Substitutions in a nanobody against a DUF4440 protein

The target is a DUF4440 domain-containing protein from Pseudomonadota.

Target sequence: MKVTDPKNLNKHFNELFRADDLDGMMALYESSAVLCLASGHVLNGSEQIREQMKTLLALRGELTSEHLSCVQRDDLAMLHAKWQFKGSDSAGNAIDIGGYSSKLAKKGEDGAWRYVMDLPVAFRP

Starting nanobody, numbered sequentially along the chain: QVQLQESGGGLVQPGGSLRLSCAASGSLFPFYAVGWYRQPPGKQREWVATIYHDGSTNYADSVKGRFAISRDNAKNTVYLQMNDLKPEDTAVYYCNAWLFVLESWGQGTQVTVSS

The predicted pose of the binder on its target:
């Protein structure tokens, strides 16, 4: 899938997540993209990010996001969203986590926008 | 959210073996990725091995073929089997578990390899 408007990146990501389409989700990241957790733990490159996304899909929950802003300059866009993940483990216990994300996206030479940095932050306890 | 407790450290001679355990709380632990890290004396903490929820593993080059990481989800425990231990393996070993934005560290267990 080719995303030509960076405002649609999170929407497409969530649609692919709902469809259990890991390959589609990872196609929205550049191969050298980074995902940084608030703790400072860094996932370097799409392969490490893929393992995190595979785990999140295995929980079989619902990921939603509320668009907050998109600031675009030339081939760069900064996206802010409020996300929530709701599901249950294999024993039926509820899983309800949420937070805010800041993502940097870049328009490639093929005209497609992809994530290059992803900074998800959990709600404070 | 998940709480971690390492055990199994100790003093061992070169060539010996130890098995470290990382026991965890919480029903979500089977979905966590778990890594072992070590901090040698006077050095920075370094990655050793990771096991993911699906059982796949990855190792630092310095320990490949000597260390094996495994998990037993029924016991909420991850293990690090350390074979052919060398003096340079001396360190405090920490387990780390993460699931997306959720992350926890254990308190560490000392491994000392000396003759």
């Amino acid at each position: 899938m080719k995303v030509t408007d960076p405002k649609n990146l999170n929407k497409h990501f969530n649609e692919l997540f709902r469809a259990d389409d890991l390959d589609g989700m990872m196609a929205l990241y550049e191969s050298s993209a980074v995902l940084c957790l608030a703790s400072g733990h860094v996932l370097n490159g799409s392969e490490q990010i893929r393992e995190q996304m595979k785990t999140l899909l295995a929980l079989r929950g619902e990921l939603t996001s509320e668009h907050l802003s998109c600031v675009q300059r030339d081939d760069l866009a900064m996206l802010h969203a409020k996300w929530q993940f709701k599901g249950s483990d294999s024993a039926g216990n509820a899983i309800d986590i949420g937070g805010y994300s800041s993502k940097l996206a870049k328009k490639g030479e093929d005209g497609a926008w992809r994530y290059v940095m992803d900074l998800p932050v959990a709600f404070r306890p | 959210q998940v709480q971690l407790q390492e055990s199994g450290g100790g003093l061992v001679q070169p060539g010996g073996s130890l098995r470290l355990s990382c026991a965890a709380s919480g029903s979500l632990f089977p979905f966590y990725a778990v890594g072992w890290y070590r901090q040698p004396p006077g050095k920075q903490r370094e990655w050793v091995a990771t096991i993911y929820h699906d059982g796949s593993t990855n190792y630092a080059d310095s320990v490949k073929g000597r260390f094996a990481i495994s998990r037993d989800n029924a016991k909420n425990t991850v293990y690090l089997q350390m074979n052919d231990l060398k003096p340079e393996d001396t360190a405090v070993y920490y387990c780390n578990a993460w699931l997306f934005v959720l992350e926890s560290w254990g308190q560490g267990t000392q491994v000392t390899v000396s003759s």

Every structure and binding effect here is predicted by computer rather than measured.

Problem 1. If you try N to F at position 58 and F to W at position 100 in the binder, what do you anticipate for binding?

Solution. An improvement is predicted, and this becomes the working design. In CDR2, N58 has no stable partner, whereas F58 rests against target Q48. In CDR3, the larger W100 keeps target Q52, L56 and P120, leaves W83, reaches L35, M53 and I97, and hydrogen-bonds to T55. Both rings probably bury more surface, but this trial cannot divide the credit.

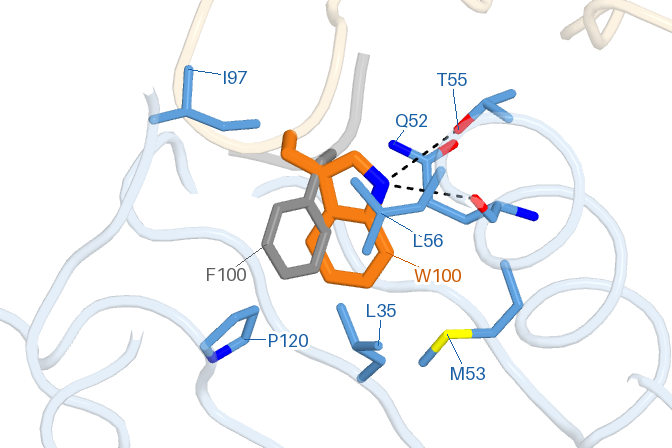
F to W at position 100, old side chain gray and new orange, with target residues including Q52, M53 and L56 in blue. Dashes in these pictures mark polar contacts in a single prediction; a bond that most other predictions lack is treated as absent in the text.

Problem 2. Does Y to D at position 52 make the binder–target association less stable?

Solution. Yes, far less stable in the prediction, so Y52 stays. This CDR2 ring lies against target E51, and the variant cannot be placed reliably on the target. Aspartate probably both removes the packing and brings a negative charge toward that glutamate.

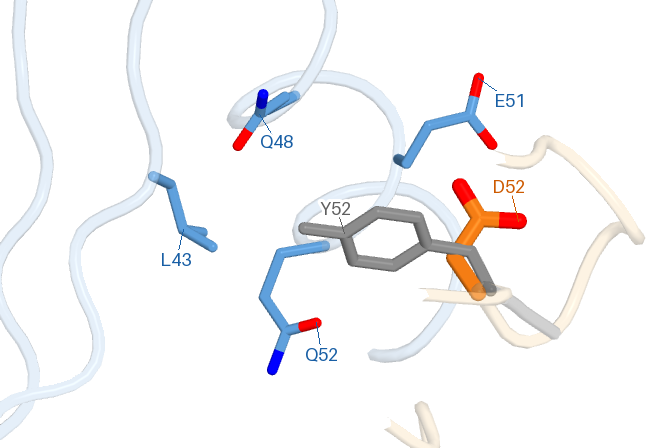
Y to D at position 52, overlaid on the earlier pose near target L43, Q48, E51 and Q52.

Problem 3. Does the variant with Y to F at position 52 and D to S at position 54 lose affinity?

Solution. No, predicted affinity rises greatly, and both substitutions are kept. Binder F52 still covers target E51. Binder D54 forms a salt bridge with target K54 but sits near the like-charged E51, to which the new serine hydrogen-bonds. Binder W100 also regains target W83 while losing its hydrogen bonds to Q52 and T55. Relief of repulsion is a plausible cause, though neither substitution is tested alone.

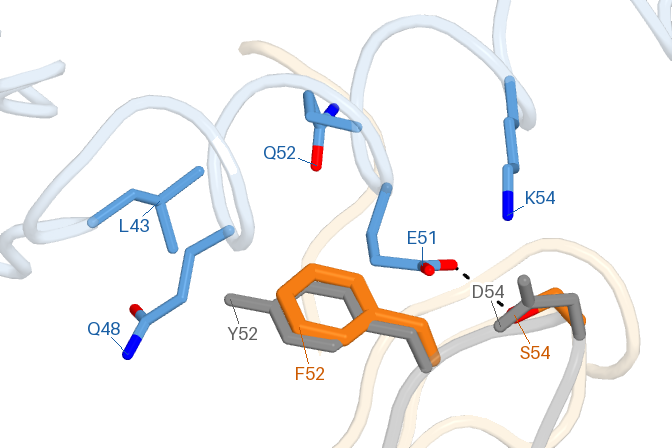
Y to F at position 52 and D to S at position 54, with target Q48, E51 and K54.

Problem 4. Could you please tell me whether S to T at position 54 loses or gains affinity relative to the working design?

Solution. Neither is predicted, and S54 stays. Threonine's hydroxyl preserves the hydrogen bond to target E51, and its added contact with target K54 brings no evident benefit.

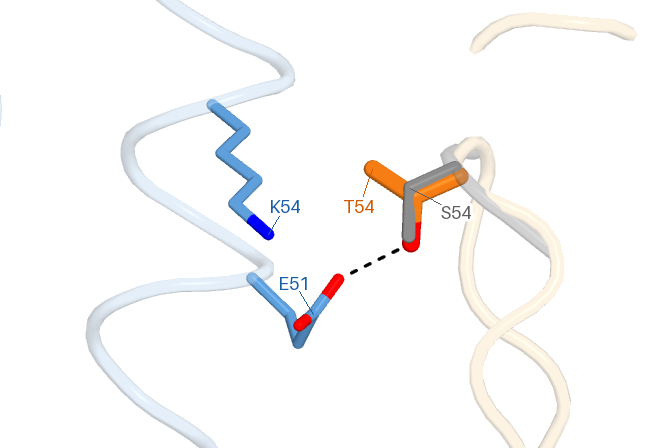
S to T at position 54, beside target E51 and K54.

Problem 5. What outcome would you anticipate from F to N at position 52 with L to D at position 99?

Solution. A large decline is predicted, and both are discarded. Binder F52 meets target E51, and L99 in CDR3 meets target L59, but the variant has no dependable modelled arrangement. Swapping these nonpolar groups for an amide and a charge probably costs packing, and either could be responsible.

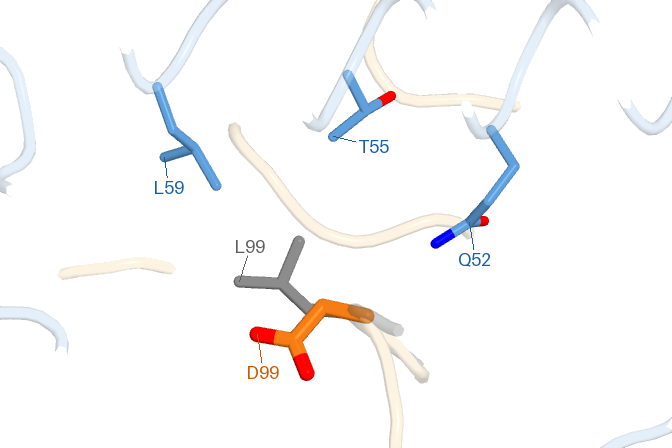
L to D at position 99, overlaid on the earlier pose near target Q52, T55 and L59.

Problem 6. Does F to I at position 31 destabilize the association?

Solution. No, computed stability is about the same, and F31 stays. This CDR1 ring touches target T55, A58, L59 and D89, while isoleucine reaches only L59. The ring's broader coverage seems to contribute little.

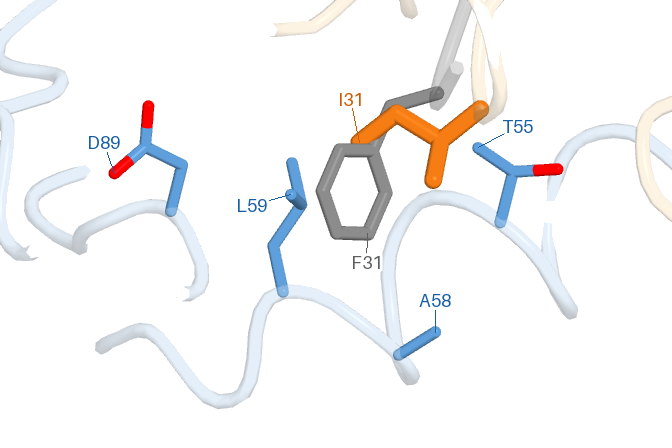
F to I at position 31, with target T55, A58, L59 and D89.

Problem 7. Does the variant with L to G at position 28 lose affinity for the target?

Solution. No, it gains predicted affinity and becomes the working design. Leucine lies against target D89 and I95, whereas glycine only grazes S90, so local contacts do not explain the gain. Glycine may let CDR1 relax and the binder settle differently: binder F52 now reaches target Q48, binder E103 reaches target L37, and the binder's W100 backbone hydrogen-bonds to target Q52.

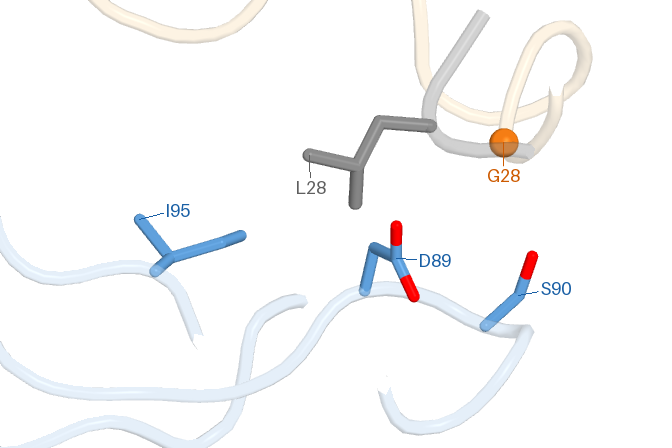
L to G at position 28, with target D89, S90 and I95.

Problem 8. Please tell me whether S to D at position 27 with E to Q at position 103 loses or gains affinity.

Solution. Neither, by prediction, so the pair is set aside. Binder D27 keeps serine's hydrogen bond to target N93 and adds contact with A91, but approaches the target's negative D89. In CDR3, Q103 still touches target S39 but gives up glutamate's hydrogen bonds there and its contact with target L37. These effects may be small or may cancel.

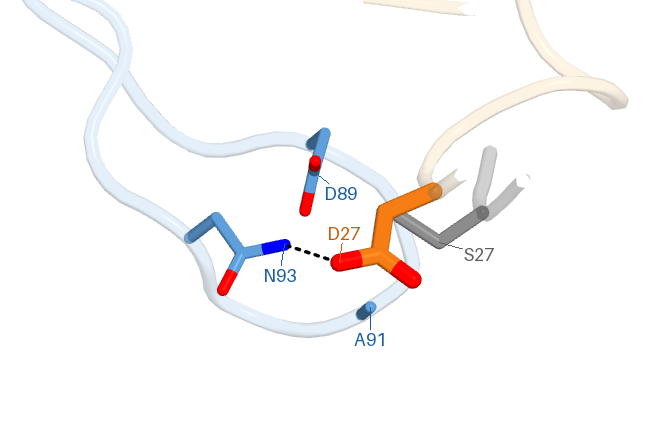
S to D at position 27, with target D89, A91 and N93.

Problem 9. If you try F to L at position 52 and E to H at position 103, what do you expect?

Solution. A large decline in predicted binding, so neither is kept. In the working design, F52 spans target Q48 and E51, and binder E103 hydrogen-bonds to the side chain and backbone of target S39. The variant yields no trustworthy complex. Since glutamine at position 103 is tolerated in trial 8, the missing ring is a natural suspect, though histidine could also fit poorly.

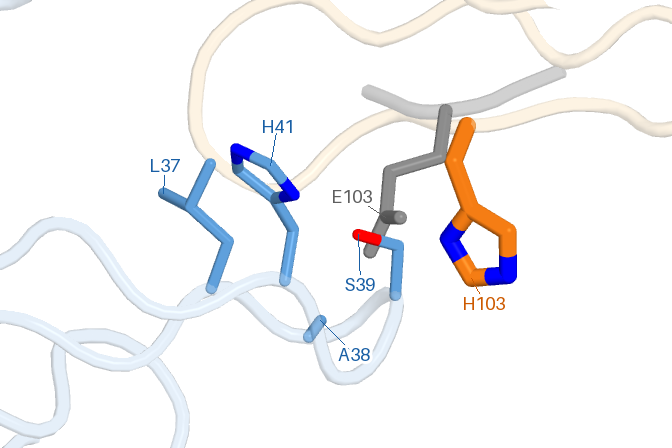
E to H at position 103, with target L37, A38, S39 and H41.

Problem 10. Do S to P at position 56 and L to I at position 102 make the association less stable?

Solution. No, modelled stability is about the same, and the working design stands. Proline loses serine's hydrogen bond to target E51 but stays against it, and isoleucine meets target I97 as leucine does. Preserved packing may be enough at both sites.

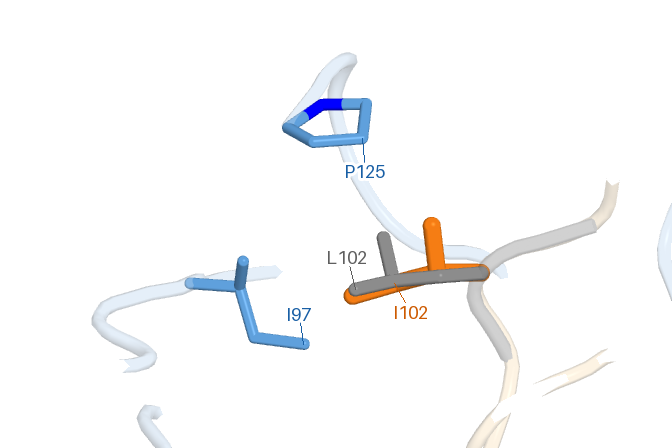
L to I at position 102, with target I97 and P125.

Problem 11. Does the variant with A to S at position 33 and H to P at position 53 lose affinity?

Solution. No, it is predicted to gain affinity, and both carry forward. Binder S33 brushes target Q52 and T55, where alanine has no lasting contact. Binder H53 only skims target T55 and A58, while proline sits against T55. Proline may also stiffen CDR2, but its share of the gain is unknown.

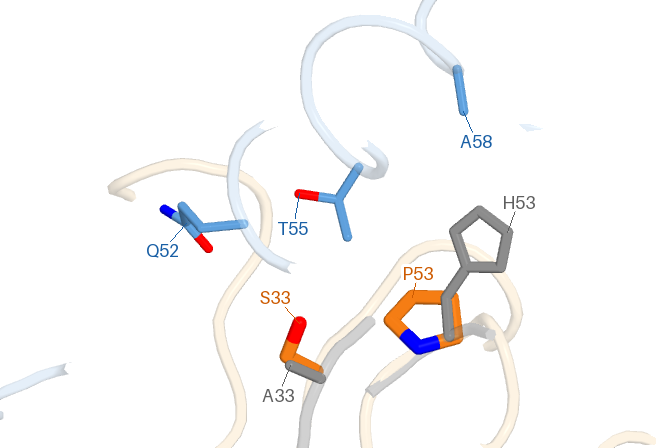
H to P at position 53 and A to S at position 33, with target Q52, T55 and A58.

Problem 12. Could you tell me whether F to W at position 52 with W to F at position 100 loses or gains affinity?

Solution. It loses predicted affinity and is dropped. Binder W52 leaves target Q48 and adds L43, Q52 and T55. Binder F100 no longer packs against target Q52 and M53, though it reaches I97. Elsewhere, binder W98 loses target H41 and L43, and binder Y37 loses its hydrogen bond to H41. The bigger ring at 52 may displace its neighbors, or the smaller one at 100 may underfill its site.

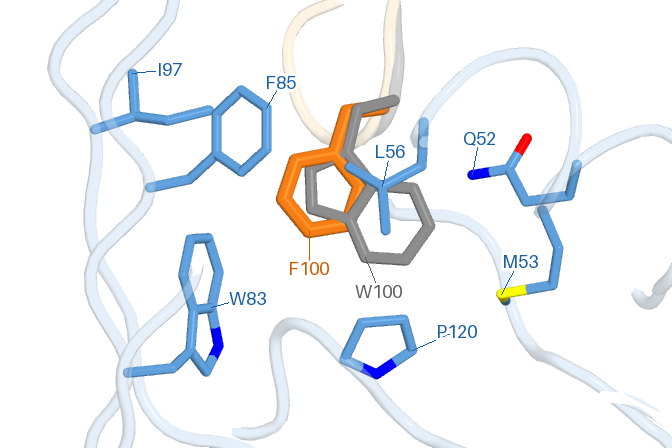
W to F at position 100, with target Q52, M53, L56, W83 and I97.

Problem 13. What would you anticipate for binding after F to K at position 31?

Solution. Essentially no change is predicted, and F31 stays. Lysine retains target S90 but loses L59 and D89. As with isoleucine, the ring appears dispensable, and the positive charge forms no salt bridge with target D89.

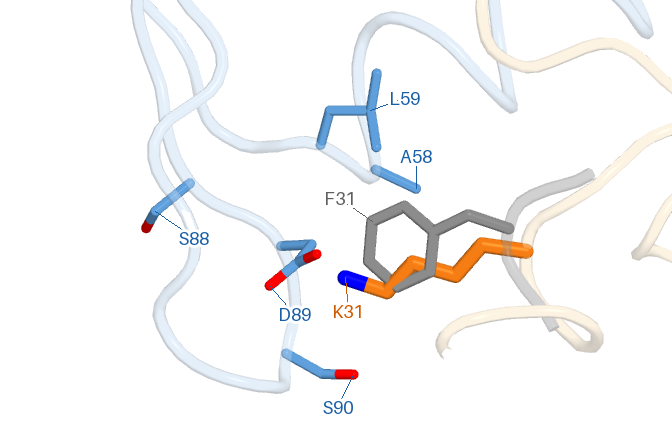
F to K at position 31, with target L59, D89 and S90.

Problem 14. Does F to M at position 58 make the association less stable?

Solution. Yes, predicted stability falls sharply, so F58 stays. Its ring covers target E47, Q48 and E51, while methionine reaches only Q48. Binder F52, S56 and W98 also lose packing contacts. A broad, rigid ring probably suits this helix surface and supports its neighbors better than a flexible chain does.

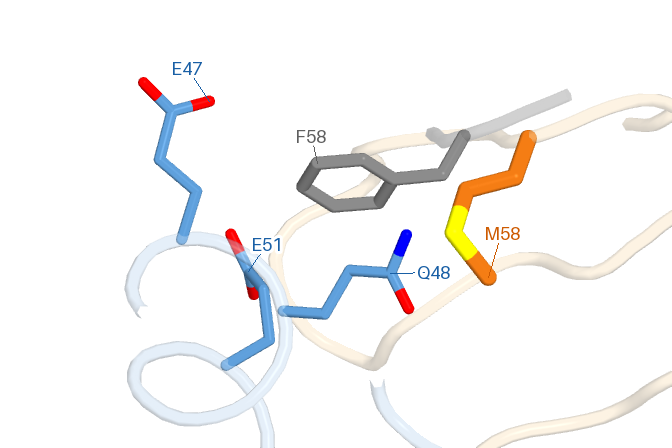
F to M at position 58, with target E47, Q48 and E51.

Problem 15. Does the variant with S to Y at position 27 lose affinity?

Solution. No, computed affinity is preserved, and S27 stays. Serine now only grazes target D89 and N93, and tyrosine only grazes N93. The extra bulk apparently finds nothing to fill.

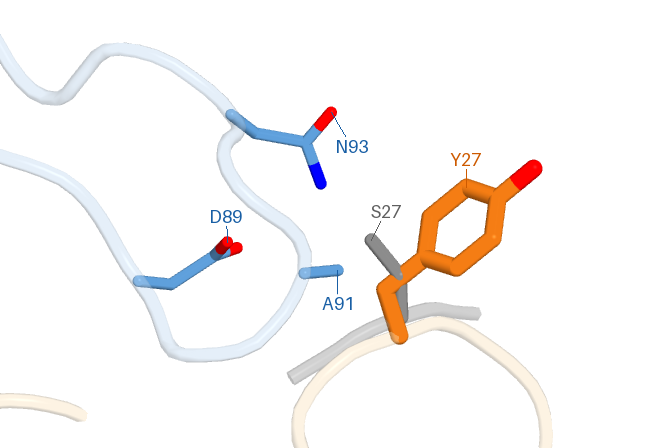
S to Y at position 27, with target D89, A91 and N93.

Problem 16. Would you tell me whether P to F at position 30 with S to I at position 54 loses or gains affinity?

Solution. It loses affinity in the prediction, and neither is adopted. Binder F30 reaches target S90, where proline has no regular partner. Binder I54 touches target K54 but lacks serine's hydrogen bond to E51. Since the similarly branched threonine is tolerated, the missing hydroxyl is a plausible cause, although removing proline could also unsettle CDR1.

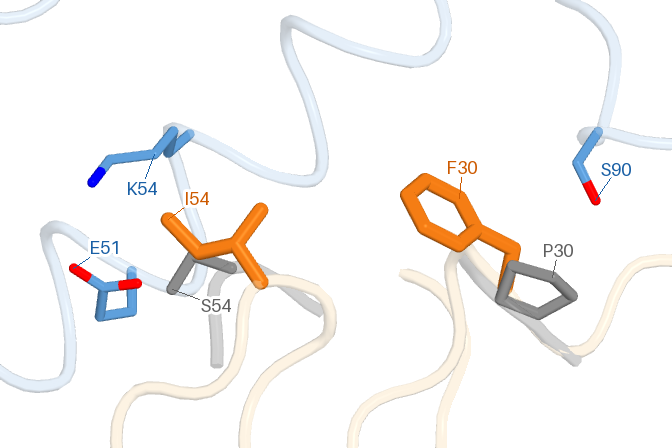
S to I at position 54 and P to F at position 30, with target E51, K54 and S90.

Problem 17. If you try S to H at position 27, what outcome do you anticipate?

Solution. Essentially no change in predicted binding, so S27 remains. Like serine, histidine makes only glancing contact with target N93, again suggesting a permissive edge position.

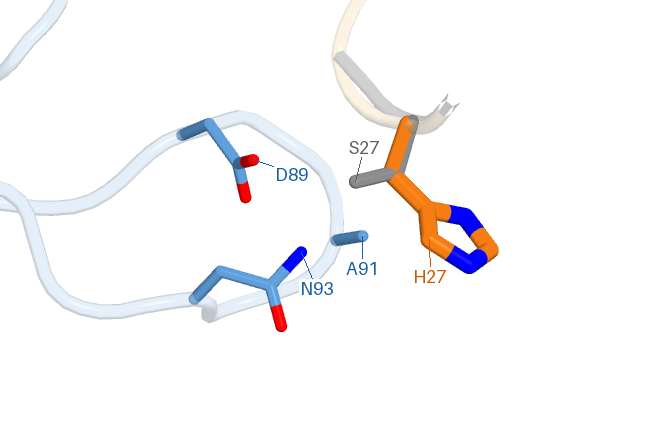
S to H at position 27, with target D89, A91 and N93.

Problem 18. Does F to D at position 31 make the association less stable?

Solution. No, the modelled association becomes more stable, and D31 is kept. Aspartate gives up the ring's contact with target L59 but hydrogen-bonds to both the backbone and side chain of target S90, while binder L99 gains target I95. These bonds, which neither isoleucine nor lysine makes, seem to outweigh the nearby negative charge of target D89.

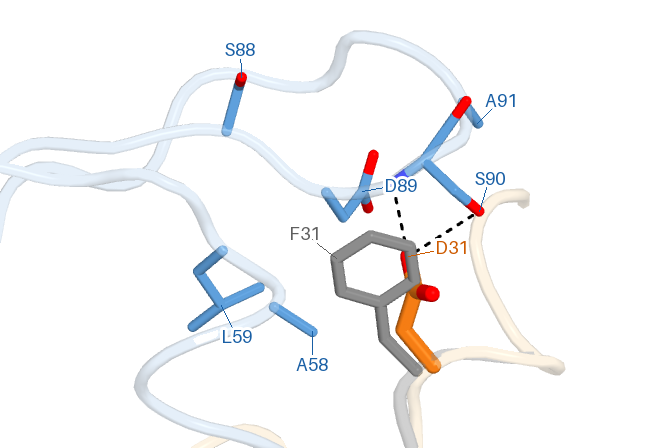
F to D at position 31, with target L59, D89 and S90.

This design is the best overall and is predicted to bind far better than the start. It carries G28, D31, S33, F52, P53, S54, F58 and W100.

Final sequence: QVQLQESGGGLVQPGGSLRLSCAASGSGFPDYSVGWYRQPPGKQREWVATIFPSGSTFYADSVKGRFAISRDNAKNTVYLQMNDLKPEDTAVYYCNAWLWVLESWGQGTQVTVSS

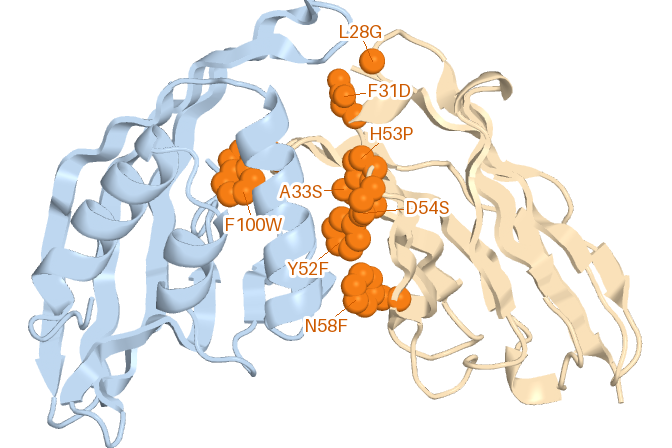
The final complex, target pale blue and binder pale orange, with side chains that differ from the start as orange spheres.

Against the target helix bearing E47, Q48 and E51, the predictions favor phenylalanine at binder positions 52 and 58, with a small hydroxyl side chain at 54. In CDR3 they favor a hydrophobic run from W98 to L102, with W100 against target M53, L56 and W83. Polar contacts flank this core: binder D31 with target S90, binder Y37 with target H41, and binder E103 with target S39. Glycine suits binder position 28, S33 and P53 are favored as a pair, and position 27 accepts varied side chains.

The clearest things to avoid, by prediction, are aspartate at binder position 52 and methionine at 58. Paired trials also caution, less certainly, against asparagine, leucine or tryptophan at 52, aspartate or isoleucine at 54, aspartate at 99, histidine at 103, and phenylalanine at 30 or 100.